Target, acyl-CoA-binding domain-containing protein 2 of rice (Oryza sativa subsp. japonica): MGLQEEFEEFAEKAKTLPDTISNEDKLLLYGLYKQATVGPVTTGRPGIFNLKDRYKWDAWKAVEGKSKEEAMADYITKVKQLLEEASASTS

Starting design, a 75-residue minibinder: NHMSSEEEEAELIELLQFAINMLKEAERRLRELEASGSSPSARERMRELRAIIRYFRDVIRELRAELRKRRAARQ

Here is the predicted structure of the unmutated complex.
Amino acid sequence: MGLQEEFEEFAEKAKTLPDTISNEDKLLLYGLYKQATVGPVTTGRPGIFNLKDRYKWDAWKAVEGKSKEEAMADYITKVKQLLEEASASTS
Amino acid sequence: NHMSSEEEEAELIELLQFAINMLKEAERRLRELEASGSSPSARERMRELRAIIRYFRDVIRELRAELRKRRAARQ
């Protein structure tokens, strides 16, 4: 199974993560996902009145130095970690 | 899509409260990690939390400056 297929598998599994995961973990996943699927940021930085969009954009910007392959691998690793943590907290 | 100046000030206040809550949460989590030990993974998480703390301190400063500017313009 190739990296792209594994990435897609864990992107689907990430939908099962509880809403109680930390905001920084949500943002790291968002940034890695965008880097993996789109590449470096393509839009301008949102203004302060759009702080939530700005925070998401900044999370994407922060990982722009990673290749798409690195972003996929890091995304998979992080989703696996969060799924393990979520399973432990529900048991 | 444009808010009135009163609505904009109220939105800035809500954003400021959000940013303060994010900062306080990150600071609390950093203190907990510092108390529990210093494995390599914990040090990496601490660096992440310090970056988040710096980020929201800058956001808070920006929001306060924007609020002050708008209040001065309304006098």

The binder's two helices lie across a site with two characters. At one end the target offers a hydrophobic patch of Ile48, Phe49, Leu51 and Tyr55; at the other, a polar stretch around Asn23, Glu24 and Asp25. Nothing here is measured: structures and outcomes are all computed. Each candidate is built on the incumbent, the best design so far, and compared with it.

The first candidate changes binder Glu8 to Lys, Arg28 to Ala and Val59 to Ile. Glu8 rests on target Phe49, Val59 on target Leu51, and Arg28 has no regular partner. Predicted binding is reduced, and the starting design stays. Lys8 keeps its contact and Ile59 adds target Ile48, but binder Ile52 leaves target Glu24. The contacts offer no clear cause.

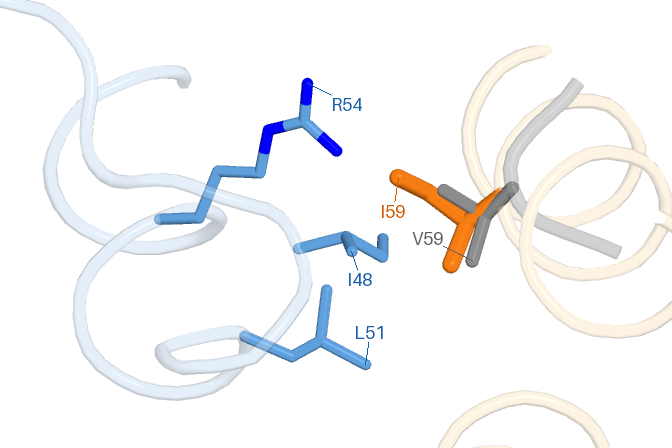
Binder Val59 (gray) to Ile (orange), with target Ile48, Leu51 and Arg54 in blue. Dashes in these pictures mark polar contacts in a single prediction; a bond that most other predictions lack is treated as absent in the text.

Glu8 to Lys now comes with Glu27 to Gln and Ser41 to Thr. Only Glu8 touches the target, at Phe49. Computed binding goes up slightly, making this the incumbent. Lys8 stays on that ring, and Thr41 grazes target Gln81 and Glu85. Since Lys8 also appears in the previous candidate, it cannot simply take the credit.

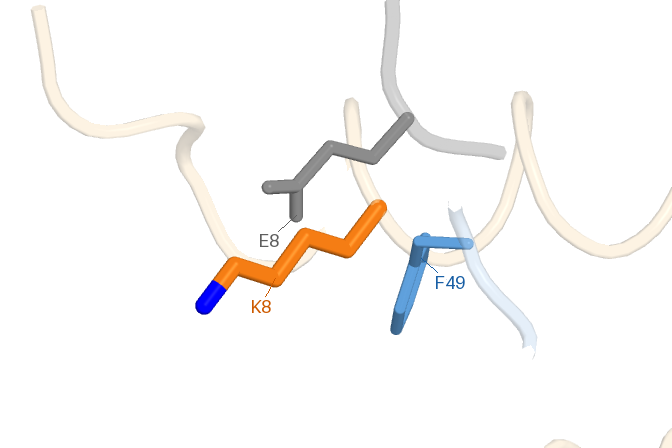
Binder Glu8 to Lys, beside target Phe49.

Next are Lys8 to Glu, Phe18 to Met and Val59 to Thr. Lys8 lies on target Phe49, Phe18 on target Leu51 and Lys52, and Val59 on the same leucine. This candidate is far less likely to bind, by the model, and has no reliable placement. Thinning the hydrophobic cover of target Leu51 may contribute.

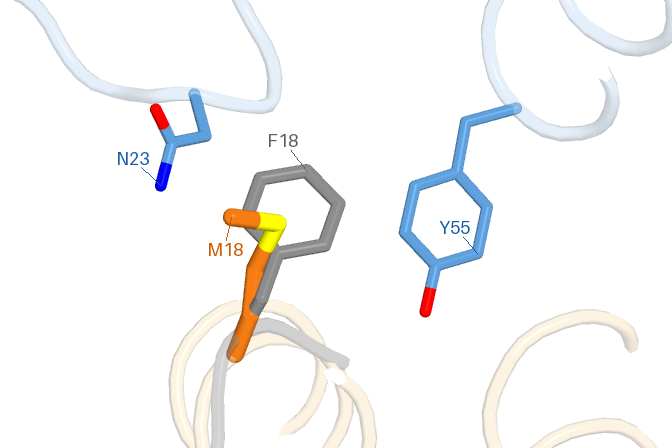
Binder Phe18 to Met near target Asn23 and Tyr55, with the old binder overlaid on the new pose.

The fourth candidate combines Leu15 to Met, Arg29 to Asn, Thr41 to His and Leu49 to His. Leu15 covers target Phe49 and Leu51, Arg29 and Leu49 meet target Glu24, and Thr41 skims target Gln81 and Glu85. Predicted affinity decreases sharply, and the pose is uncertain. Losing both a salt bridge and packing at target Glu24 is one plausible cost.

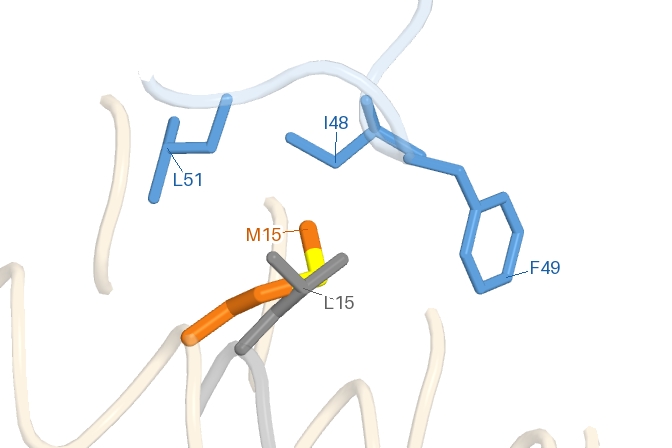
Binder Leu15 to Met, with target Ile48, Phe49 and Leu51.

Glu44 to His, Phe56 to Met and Glu62 to Tyr all fall on the second helix. Glu44 brushes target Gln81, Phe56 meets target Tyr55, and Glu62 touches target Ile48 while pairing with target Arg54. Computed binding goes down steeply, with no dependable pose. An aromatic contact and a salt bridge are removed together, and either could matter.

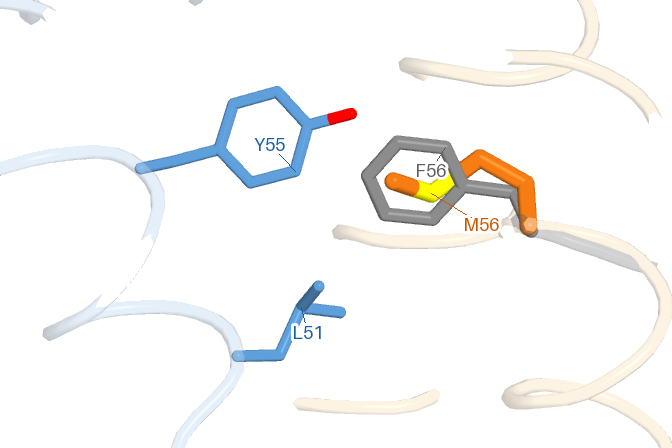
Binder Phe56 to Met near target Leu51 and Tyr55, with the old binder overlaid on the new pose.

The sixth candidate makes Leu15 to Tyr, Val59 to Ile and Arg70 to Val. Leu15 and Arg70 contact target Phe49; Leu15 and Val59 contact target Leu51. Predicted binding is improved, and all three carry forward. In a shifted pose, Tyr15 and Ile59 keep their partners, Val70 lets go, and binder Arg45 pairs with target Glu24. The larger side chains may fill the hydrophobic patch better, although Ile59 was not enough in the first candidate.

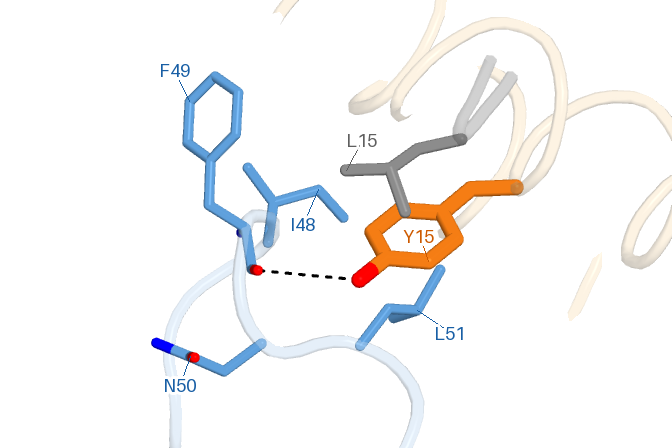
Binder Leu15 to Tyr, with target Ile48, Phe49, Asn50 and Leu51.

Then come Met22 to Ser, Ile52 to Ala, Asp58 to Arg and Leu63 to Ile. Met22 leans on target Asn23, Ile52 on target Glu24, and Leu63 on target Ile48 and Leu51; Asp58 has no steady partner. The candidate is slightly superior by the score and becomes the incumbent. Ser22 hydrogen-bonds to target Asn23, Ala52 and Ile63 retain target Glu24 and Leu51 respectively, and Arg58 stays free. The pose shifts, moving Tyr15 from target Phe49 toward Lys52 and Tyr55. Small residues may suit the polar end, but none is tested alone.

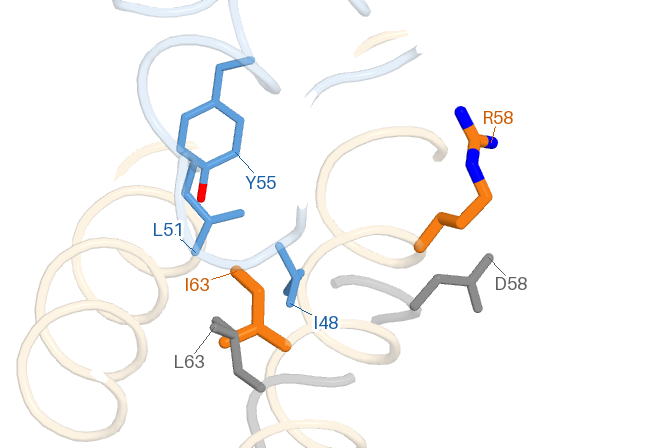
Binder Leu63 to Ile and Asp58 to Arg, with target Ile48, Leu51 and Tyr55.

The eighth candidate takes Lys8 to Asp, Leu12 to Trp and Tyr15 to Gln. The first two sit on target Phe49, while Tyr15 spans target Leu51, Lys52 and Tyr55. Predicted binding is greatly reduced. Trp12 packs against the patch and hydrogen-bonds to the backbone of target Ile48, but Asp8 hardly reaches target Phe49, and Gln15 no longer packs against target Tyr55. The lost packing may outweigh what tryptophan adds.

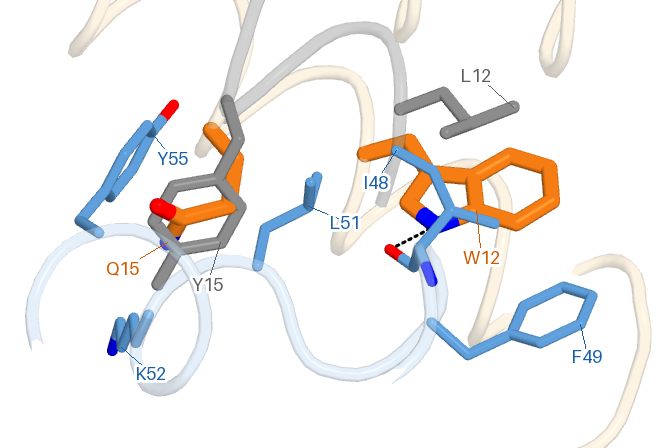
Binder Tyr15 to Gln and Leu12 to Trp, with target Ile48, Phe49, Leu51, Lys52 and Tyr55.

Asn1 to Ser, Ala26 to Ser and Ala42 to Val follow. Only Ala26 reaches the target, grazing Glu24. Predicted binding is essentially unchanged, and the incumbent stays. Ser26 gains a hydrogen bond to that glutamate, perhaps worth little more than the bonds to water it replaces.

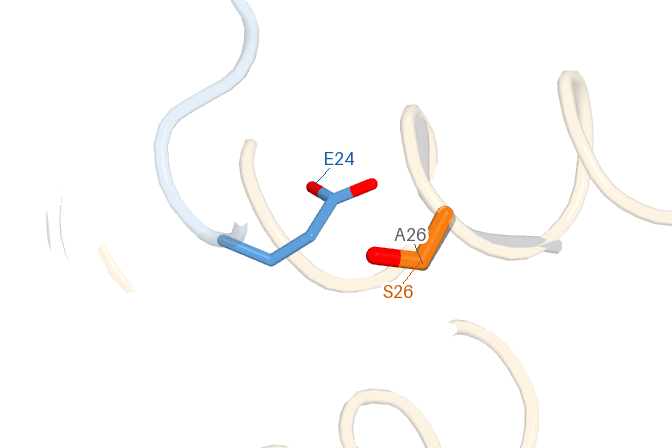
Binder Ala26 to Ser, beside target Glu24.

The tenth candidate changes Ala19 to Val, Ala26 to Lys and Ala52 to Arg. Ala19 lightly touches target Tyr55, and the other two face target Glu24. It is far inferior by the score. The binder sits differently, with Val19 out of contact, Lys26 bonded to the backbone of target Ala62, and Arg52 brushing target Glu64 and Gly65. The former pose probably lacks room for this much bulk, however attractive the charges look.

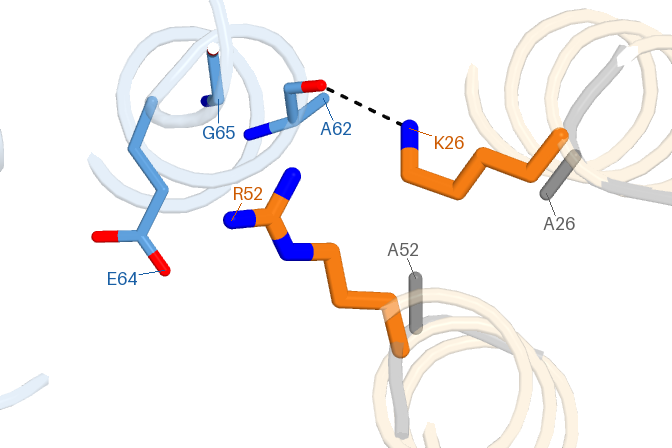
Binder Ala52 to Arg and Ala26 to Lys near target Ala62, Glu64 and Gly65, with the old binder overlaid on the new pose.

The next substitutions are Phe18 to Asn, Ala19 to Pro, Ser22 to Met and Thr41 to Leu. Phe18 and Ser22 meet target Asn23, Phe18 and Ala19 touch target Tyr55, and Thr41 skims target Gln81. Computed binding holds about level, so none is kept. Asn18 hydrogen-bonds to target Tyr55, Pro19 grazes it, Met22 packs against it and target Asn23, and Leu41 settles on target Gln81. These gains may offset the lost ring and serine hydrogen bond.

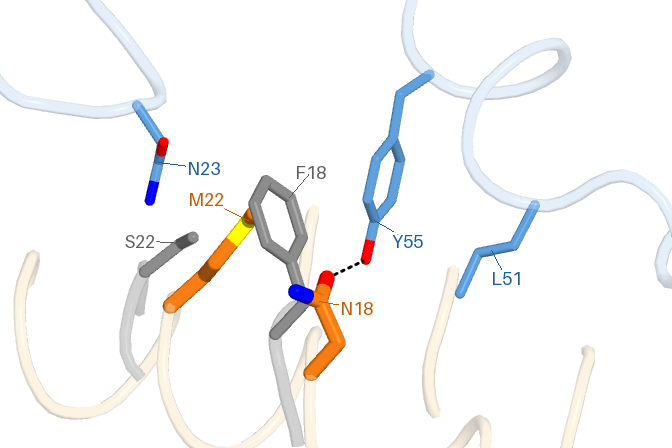
Binder Phe18 to Asn and Ser22 to Met, with target Asn23, Leu51 and Tyr55.

The twelfth candidate carries Lys8 to Glu, Tyr15 to Leu and Arg29 to Lys. Lys8 and Tyr15 lie on the hydrophobic patch, while Arg29 engages target Ser22, Glu24 and Asp25. Predicted affinity decreases greatly. Glu8 still meets target Phe49, but Leu15 loses packing on target Tyr55, and Lys29 bridges to target Asp25 without Glu24. Lysine probably cannot span both acids as arginine's broad guanidinium does, though the other changes may share the blame.

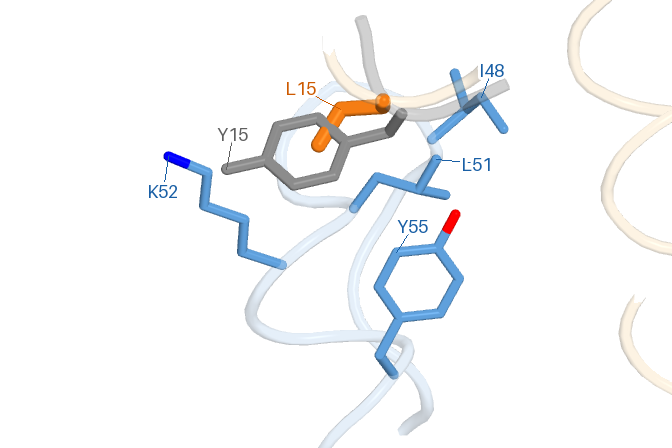
Binder Tyr15 to Leu, with target Ile48, Leu51, Lys52 and Tyr55.

Another candidate joins Lys8 to Thr, Phe18 to His, Ala26 to Trp and Glu66 to Met. On the target side, these touch Phe49; Asn23 and Tyr55; Glu24, lightly; and Ile48 and Phe49, respectively. It is much less likely to bind, by the model, and cannot be placed reliably. Crowding by Trp26 is a reasonable guess, with no contacts to confirm it.

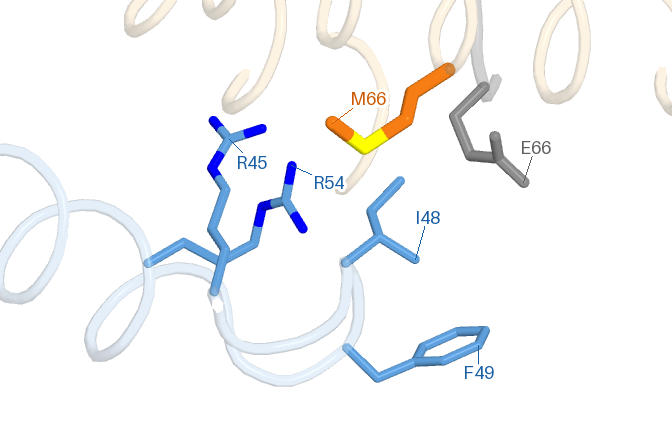
Binder Glu66 to Met, with target Arg45, Ile48, Phe49 and Arg54.

Met3 to Val, Lys8 to Trp and Arg29 to Ser alter two residues at target Phe49 and the link to target Ser22, Glu24 and Asp25. Computed binding goes down a long way. The pose shifts and Trp8 reaches target Ile48 and Phe49, but Val3 and Ser29 lose contact, and binder Leu12 leaves target Phe49. Serine's inability to replace the salt bridges probably contributes.

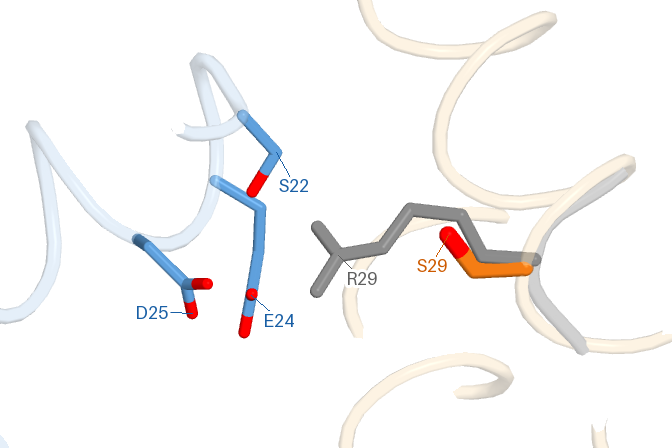
Binder Arg29 to Ser, with target Ser22, Glu24 and Asp25.

The fifteenth candidate makes binder Lys8 to Gly, Thr41 to Ser and Arg45 to His. Lys8 contacts target Phe49, Thr41 grazes target Gln81, and Arg45 bridges target Asp25 and Glu85. Predicted binding is strongly reduced. Gly8 scarcely meets its partner, Ser41 has none, and His45 only brushes target Lys78, Gln81 and Glu85. Histidine is likely too short and too weakly charged to hold the acids.

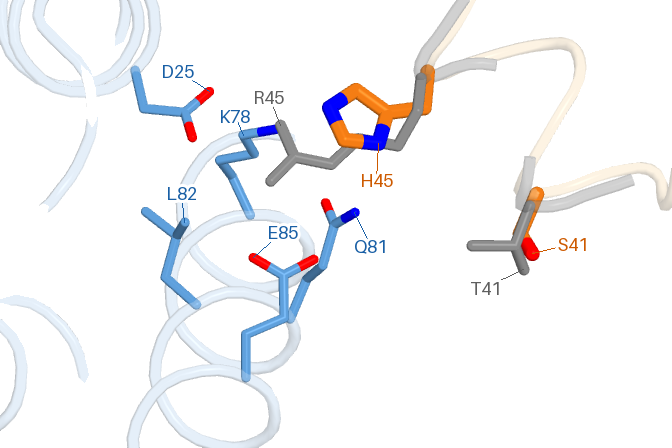
Binder Arg45 to His and Thr41 to Ser, with target Asp25, Lys78, Gln81 and Glu85.

Glu11 to Thr, Phe18 to Gln and Glu25 to Gly all lie on the first helix. Glu11 rests on target Phe49, Phe18 on target Asn23 and Tyr55, and Glu25 has no steady partner. Predicted affinity increases, and all three are kept. Thr11 just reaches target Phe49, while Gln18 and Gly25 make no lasting contact. The benefit may be indirect: Tyr15 leaves target Lys52 and Tyr55 to pack on target Phe49 and hydrogen-bond to its backbone, and binder Glu48 gains target Leu28. The same tyrosine rearrangement brought no net gain in the eleventh candidate, so it is at most part of the explanation.

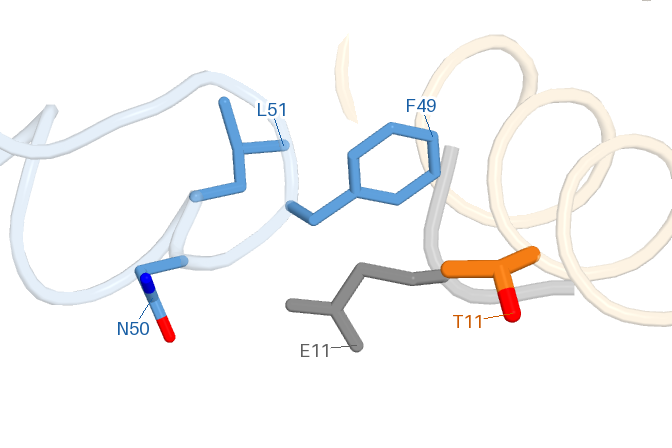
Binder Glu11 to Thr, with target Phe49, Asn50 and Leu51.

This candidate is the best overall, far superior to the start by the score, with a confidently predicted interface: NHMSSEEKEATLIEYLQQAINSLKGAQRRLRELEASGSSPTARERMRELRAAIRYFRRIIREIRAELRKVRAARQ

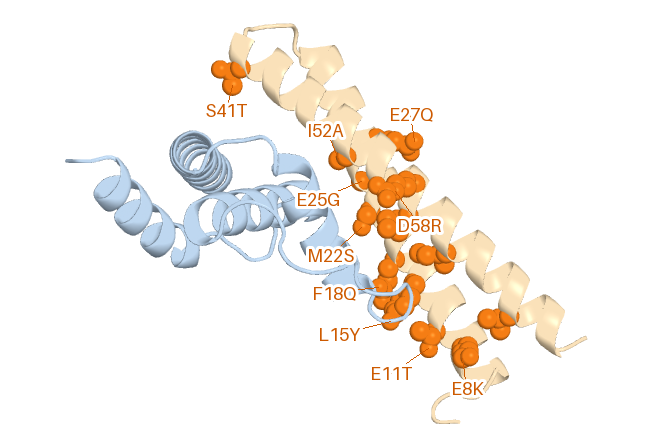
The final complex, target pale blue and binder pale orange, with side chains that differ from the start as orange spheres.

The predictions favor a binder that holds both ends of the site. On the hydrophobic patch, binder Leu12, Tyr15, Ile59 and Ile63 cover target Ile48, Phe49 and Leu51, while binder Tyr55 and Phe56 set aromatic rings against target Tyr55. Binder Lys8 also lies on target Phe49, and every candidate replacing it fares much worse, though always with other substitutions. Around the patch, the favored pattern is complementary charge: binder Glu62 against target Arg45 and Arg54, and long arginines at binder positions 29 and 45 reaching target Glu24, Asp25 and Glu85. Binder position 22 accepts serine or methionine beside target Asn23, and position 18 need not be aromatic.

The predictions disfavor shortening those arginines, giving up the rings at binder positions 15 and 56, and putting large residues at position 26 or arginine at 52. Because every substitution comes in a group, these preferences remain inferences from combinations.